An aspartate, carrying its negative charge on a short stretch of helix, marks this site on a response regulator from Shinella. The rest of the site is a longer helix and neighboring loops. The binder is a nanobody, numbered sequentially along its chain rather than by an antibody scheme. All structures and outcomes here are model predictions, and none comes from an experiment.

The target, possibly just one domain of the protein: MRKVLVVEDEVLIRLTLVDALHEAGFDVLDTGSAEHAIEIINAQTIHLLFTDIQLPGKLTGLDLAHRVFERFPDAGIIVASGRIQPMSTDLPPAAKFFSKPFGFDEIIACFKGMNRP

The starting nanobody: QVQLVESGGGSVQPGESLRLSCQASGRISSLLNMAWYRQAPGKQRELVARINWGGVAEYGDSAWGRFTISRDNTRNTVYLQMTSLNVEDTAVYYCNGAGYSSGEKVERVEYWGRGTQVTVSS

Here is the predicted structure of the unmutated complex.
Amino acid sequence: MRKVLVVEDEVLIRLTLVDALHEAGFDVLDTGSAEHAIEIINAQTIHLLFTDIQLPGKLTGLDLAHRVFERFPDAGIIVASGRIQPMSTDLPPAAKFFSKPFGFDEIIACFKGMNRP
Amino acid sequence: QVQLVESGGGSVQPGESLRLSCQASGRISSLLNMAWYRQAPGKQRELVARINWGGVAEYGDSAWGRFTISRDNTRNTVYLQMTSLNVEDTAVYYCNGAGYSSGEKVERVEYWGRGTQVTVSS
């Protein structure tokens, strides 16, 4: 069972996505900040990341995405934003970008297509 | 804020090698992309090489097969290894860094160093 880290500061969006991912068969961890997410990835392995770009604190979701890629090069990464369109060079290799609003089914389908044996 | 300081420039003969370094100070996360540009007298500034945080590099035509960009994220440093230098490589070489500001307004930001002179002459 693949472990997804969901990083989103808007509680309703975060918990709804967590519920949808649980129902789709993923093991899900969640947090509202990049700093706490970094503590999580330092303590355990994750296979998939969902992160919003705009997060509270000193780090963005783009910063987090690159740190996840450094630590887990095979991890699937989705980056989302409602205000920013990142350049492809702003993302780790093979990361996917979704503009808000997005369908939770789109996120789930994207994750199911990643790291398939 | 980020400050970029170049070093490693100088005078060399054709065929020789130089290694440029750019030390960044300040917020690491704002430097998702780092690059080297150059400008010869009377010419437009042109991209030499660019590298993202994950180490994926892109090269301009001027660097074709002769130059290698790399970065050390723990030292906040980007390098340009230049080999087989020729007179046409004479220019001021500029370090460039780009990323995003954090906090309530996440915006793309860009920083430039003041440049280092590379002179190739016989």

At the outset, the target's aspartate, Asp90, takes hydrogen bonds from binder Asn33 and Tyr100 and forms a salt bridge with binder Arg108. The nanobody's Leu32 and Trp53 lie against the longer helix, while its CDR3 runs along the target loop holding Gln54 and Lys58. Each variant is compared with the template, meaning the best design so far.

The first variant combines R27Q in CDR1 with K105N in CDR3, and the calculation favors it. Binder position 27 only grazes target Lys58 before and after, while position 105 brushes target Gln54 and now Arg83 too. Shedding positive charge near lysine and arginine may ease repulsion, though neither swap is tested alone. This becomes the template.

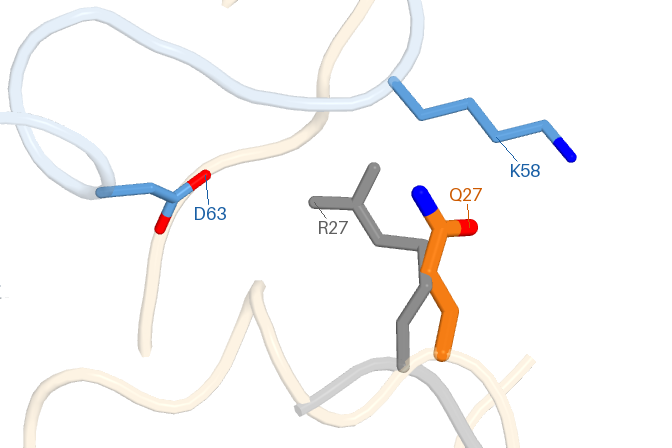
R27Q near target Lys58 and Asp63, with the old side chain gray, the new one orange and target residues blue. These views use one predicted model apiece and draw its polar contacts as dashes; some don't hold up in repeat predictions, and the text doesn't count them.

V106P, in CDR3, is disfavored by the calculation. The binder's valine nestles against target Gln54, Thr60 and Ile84, whereas the proline variant cannot be placed reliably. A compact, branched hydrocarbon probably suits this spot, and proline alters both that shape and the backbone's freedom.

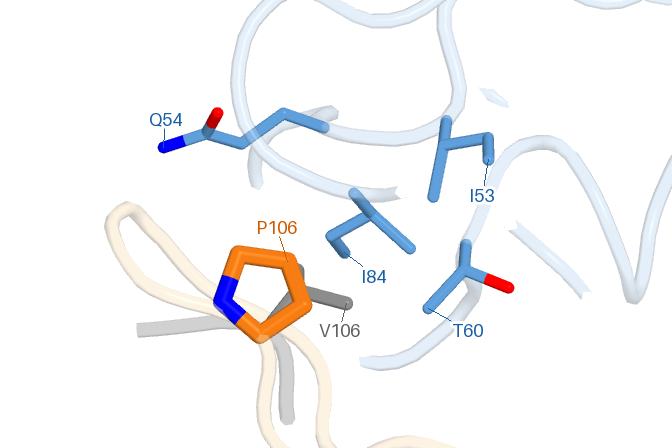
V106P with target Ile53, Gln54, Thr60 and Ile84.

The calculation disfavors S102W, also in CDR3. The binder's serine rests against target Lys58 and hydrogen-bonds to its backbone. With tryptophan the binding geometry is uncertain, perhaps because a bulky ring cannot approach the loop so closely.

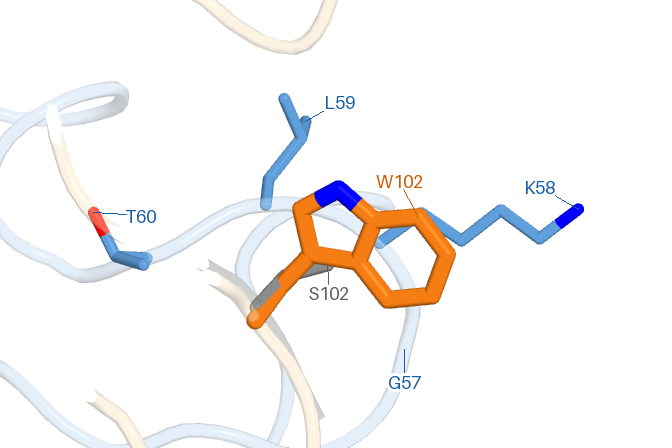
S102W beside the target loop from Gly57 to Thr60.

E104P leaves the calculated standing about the same, and the template is kept. This CDR3 position hydrogen-bonds to target Gln54 through its backbone, and proline preserves that bond, suggesting the glutamate side chain matters little. Elsewhere, binder Leu32 loses contact with target His66, and binder Val106 with target Thr60.

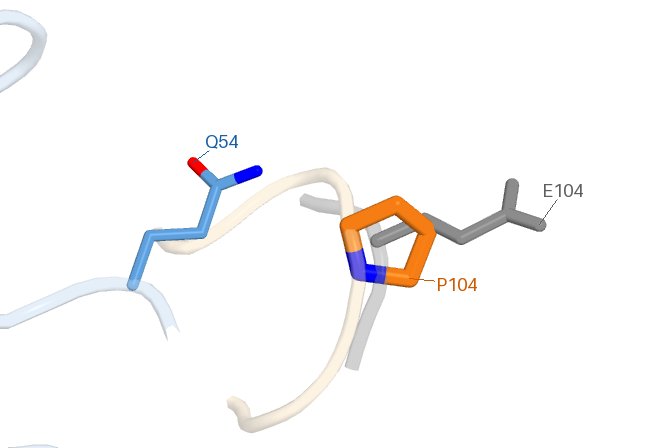
E104P next to target Gln54.

Pairing L32H in CDR1 with R108S in CDR3 is strongly disfavored. In the template, the leucine leans on target Leu62 and His66, and the arginine makes the salt bridge to target Asp90. The variant has no dependable placement. Histidine is more polar than leucine and serine cannot form a salt bridge, so either could be responsible.

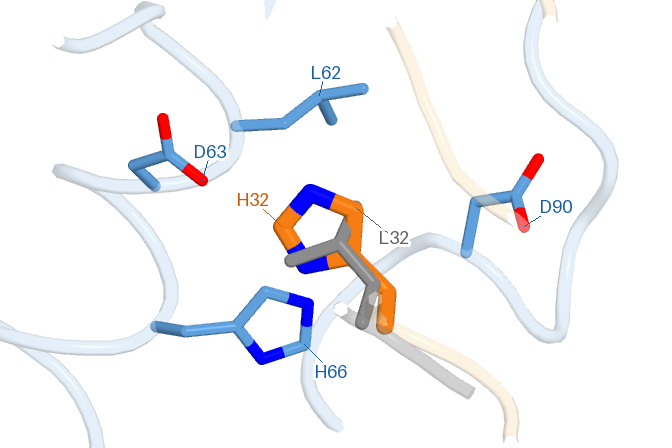
L32H among target Leu62, Asp63, His66 and Asp90.

Y100R with G103L, both in CDR3, is heavily disfavored by the calculation. The binder's tyrosine lies against target Leu62, Ile84 and Asp90 and hydrogen-bonds to the aspartate, while the glycine skims target Gln54, Leu55 and Gly57. No clear arrangement emerges afterward. Arginine could pair with an acid but is probably a poor substitute for a ring among hydrophobic neighbors, and leucine may crowd the loop.

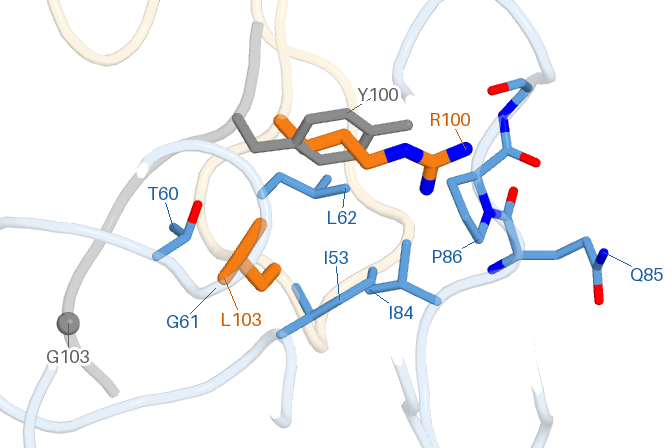
Y100R and G103L laid onto the template's pose, near target Thr60, Leu62, Ile84 and Met87.

N33L in CDR1, together with V56A in CDR2, is disfavored. The binder's asparagine sits against target Thr89 and hydrogen-bonds to Asp90, while its valine only just reaches target Pro93. The variant's position is unresolved. Leucine's inability to make that hydrogen bond is a plausible cause, though the alanine may contribute.

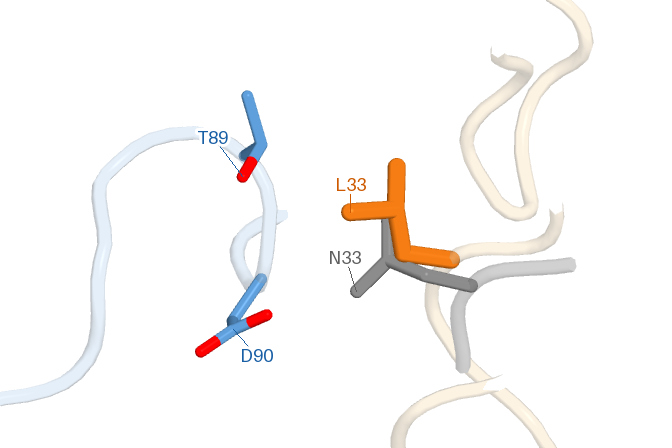
N33L facing target Thr89 and Asp90.

The calculation strongly disfavors S30G in CDR1 combined with G103D in CDR3. Both original residues make only glancing contact, the serine with target Asp63 and the glycine with the target loop around Gly57, yet the variant finds no settled placement. The old contacts explain little, although moving glycines could reshape the binder's loops.

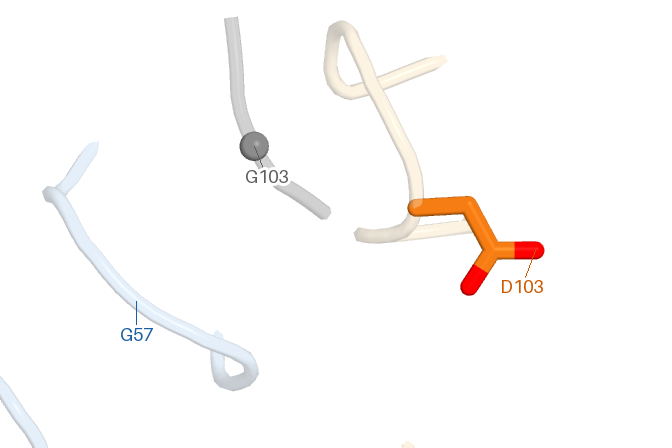
G103D laid onto the template's pose, beside target Gly57.

W53L in CDR2 plus V106Q in CDR3 is disfavored by a wide margin. In the template, the tryptophan lies against target His66 and the valine against target Gln54, Thr60 and Ile84. The new interface is undefined. Trading a broad ring for leucine and a compact hydrocarbon for a polar amide may spoil the fit at both spots.

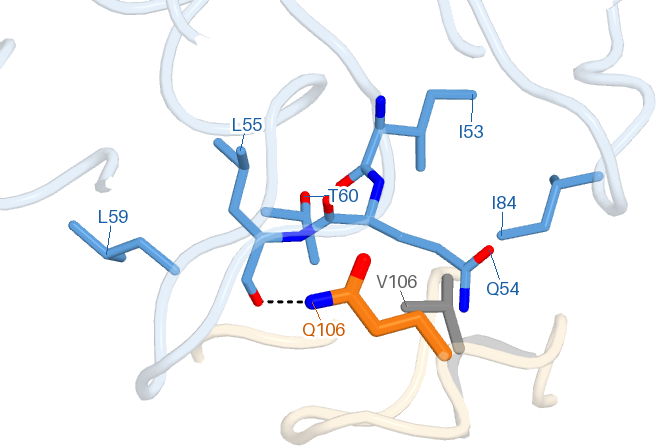
V106Q with target Ile53, Gln54, Thr60 and Ile84.

The CDR3 swaps Y100H and R108P are strongly disfavored together. They replace the tyrosine that hydrogen-bonds to target Asp90 and the arginine that pairs with its charge, and the model cannot dock the result with confidence. Histidine has less reach than tyrosine and proline has no charge, but their effects cannot be separated.

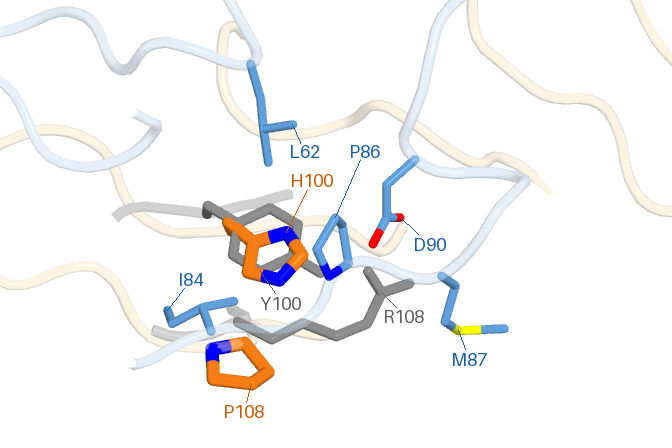
Y100H and R108P around target Leu62, Ile84, Met87 and Asp90.

On its own, G103L is disfavored by the calculation. The glycine's light contact with target Gln54, Leu55 and Gly57 gives way to an uncertain placement. Given the aspartate variant too, this CDR3 position may need glycine's small size or backbone flexibility. The setback is smaller than when Y100R accompanies it, suggesting that the tyrosine swap carries its own cost.

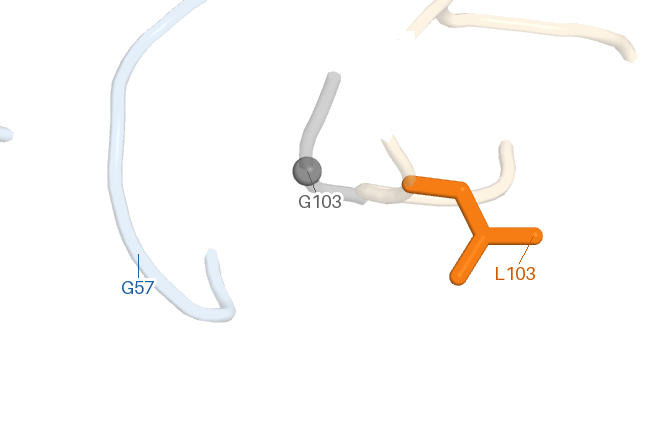
G103L next to target Gly57.

For N33K in CDR1 with N105Q in CDR3, the calculation is strongly unfavorable. Template Asn33 contacts target Thr89 and bonds to Asp90, whereas Asn105 merely brushes target Gln54 and Arg83. No trustworthy complex results. Lysine complements aspartate in charge but may be too long here, and the glutamine's share is unknown.

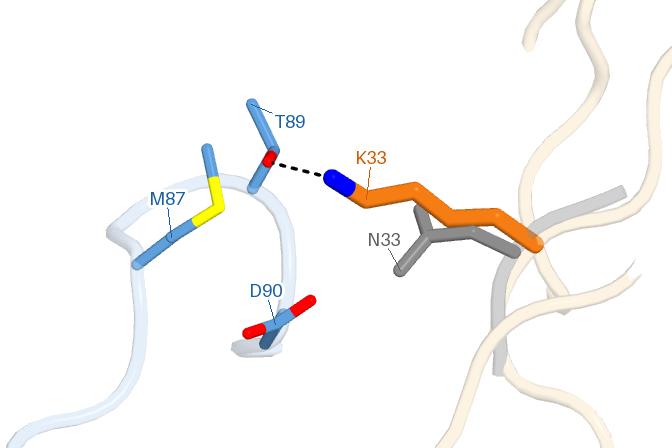
N33K near target Met87, Thr89 and Asp90.

N52S in CDR2 with E104Y in CDR3 makes little difference to the calculation, so the template stays. The tyrosine keeps the backbone bond to target Gln54, and position 52 shifts its faint contact from target Thr89 and Leu91 to His66. Binder Leu32 and Val56 gain contact with target Asp63 and Phe69 respectively, while binder Val106 leaves target Thr60. Binder Asn33 exchanges its Thr89 packing and Asp90 bond for a bond to the target's Thr89 backbone. These gains and losses may cancel.

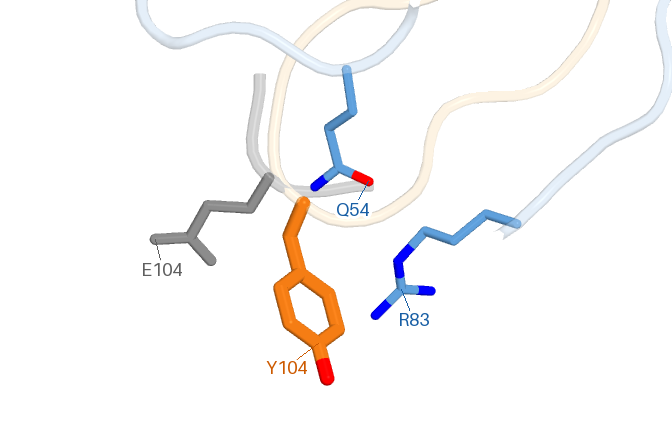
E104Y with target Gln54 and Arg83.

Combining L32F in CDR1 with Y100R in CDR3 is sharply disfavored. The original leucine and tyrosine both touch target Leu62, and the variant has no well-defined fit. Phenylalanine may be too large against the helix, but Y100R is already suspect and could account for the result.

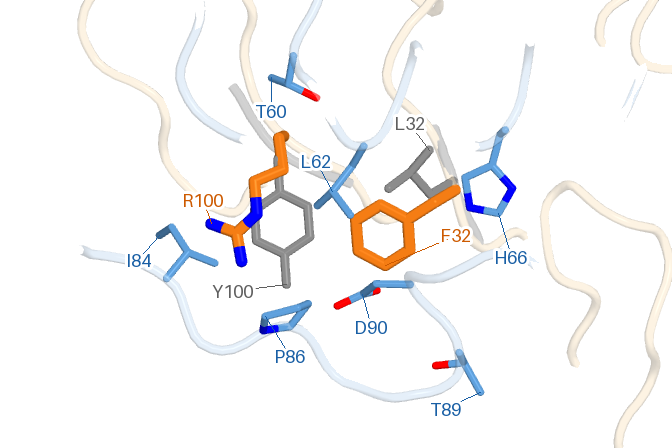
L32F and Y100R laid onto the template's pose, near target Leu62, His66, Ile84 and Asp90.

L32I is favored by the calculation and becomes the template. In CDR1, isoleucine retains leucine's contacts with target Leu62 and His66 and adds Asp90. Binder Asn33 now bonds to the backbone of target Thr89 instead of resting against that residue. Binder Asn52 and Val56 settle onto target His66 and Phe69 respectively, while binder Val106 releases target Thr60. Branching nearer the backbone, with no added bulk or polarity, seems to improve the seating.

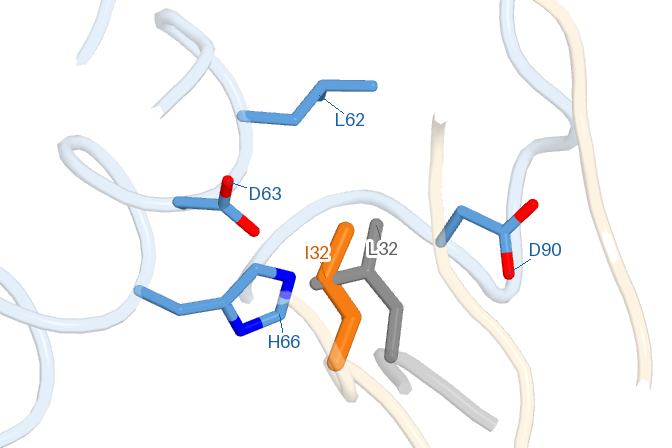
L32I among target Leu62, Asp63, His66 and Asp90.

The calculation favors S30T in CDR1 together with G99A in CDR3, and both are carried forward. Threonine presses against target Asp63, which serine only grazed, although binder Ile32 loses contact with target Leu62. Position 99 has no steady target contact either way. The threonine's extra methyl may fill space and the alanine may stiffen its loop, but neither can be credited separately.

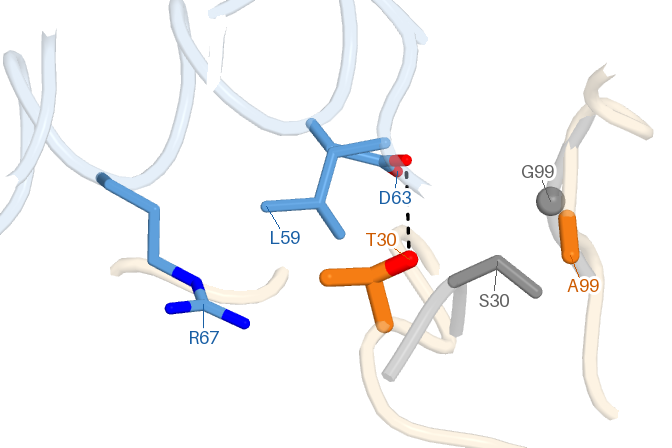
S30T and G99A, with target Leu59, Asp63 and Arg67.

T30N in CDR1 with S102N in CDR3 is disfavored. Asn30 only skims target Leu59 and Asp63, losing threonine's closer fit. Asn102 gives up serine's hold on target Lys58, instead bonding to the backbone of target Leu55, Gly57 and Leu59 and touching Thr60. The new hydrogen bonds apparently do not repay what the pair loses.

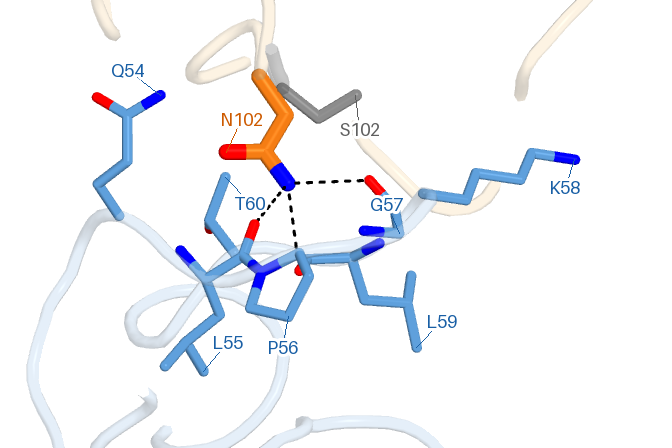
S102N along the target loop from Gln54 to Thr60.

Y100P with S101R, adjacent in CDR3, is strongly disfavored by the calculation. In this template the tyrosine lies against target Leu62, Ile84, Pro86 and Asp90, bonding to Asp90 and the Met87 backbone, while the serine grazes target Thr60. The variant cannot be positioned reliably. Proline lacks both the aromatic ring and the hydroxyl, a likely cause, though arginine's bulk may also matter.

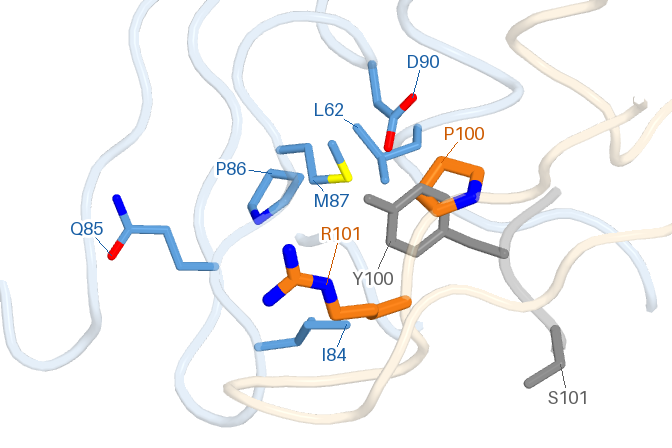
Y100P and S101R laid onto the template's pose, near target Leu62, Ile84, Pro86 and Asp90.

The calculation disfavors N33T in CDR1 paired with S101N in CDR3. Threonine keeps the hydrogen bond to target Asp90 but loses the one to the Thr89 backbone. Position 101 still just brushes target Thr60, and binder Ile32 regains target Leu62. Asparagine's amide may be better at bridging the two target residues, though the swap is not isolated.

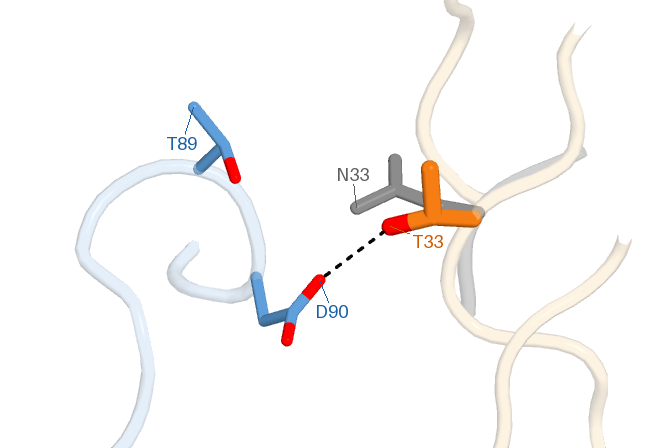
N33T facing target Thr89 and Asp90.

The best design overall carries R27Q, S30T, L32I, G99A and K105N. The calculation strongly favors it over the start, with moderate confidence in the predicted interface.

Its sequence: QVQLVESGGGSVQPGESLRLSCQASGQISTLINMAWYRQAPGKQRELVARINWGGVAEYGDSAWGRFTISRDNTRNTVYLQMTSLNVEDTAVYYCNGAAYSSGENVERVEYWGRGTQVTVSS

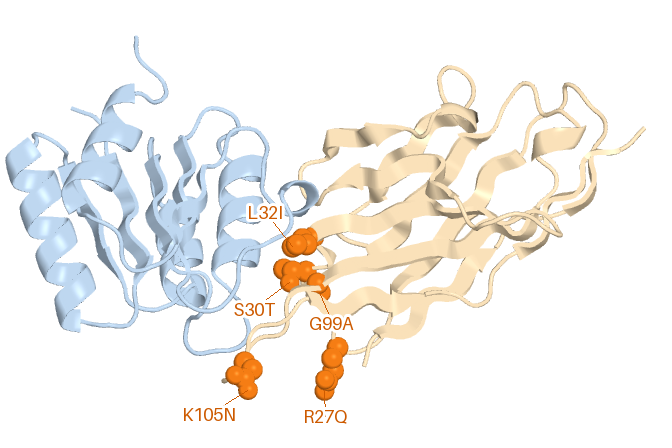
The whole final complex, with the target pale blue, the binder pale orange and side chains that differ from the start as orange spheres.

The predictions favor a binder that surrounds target Asp90 with a short amide at position 33, a tyrosine at 100 and an arginine at 108. The tyrosine also covers the hydrophobic patch of target Leu62, Ile84 and Pro86. Every variant replacing one of these residues is disfavored, though each includes a second swap.

Along the longer helix, the predictions favor isoleucine at binder position 32 against target His66, the only gain traced to a single swap. The best design also sets Thr30 against target Asp63, Trp53 against target His66, Arg67 and Glu70, and Val56 against target Phe69 and Pro93. Neutral amides at binder positions 27 and 105, near target Lys58 and Arg83, are favored as a pair over positive charges.

Against the target's loops, the predictions favor small CDR3 residues: serine at 102, glycine at 103 and valine at 106. Binder position 104 bonds through its backbone and tolerates very different side chains. The changes to avoid are bulk at 102 or 103, proline at 106 and, less certainly, anything that dismantles the bonds around target Asp90.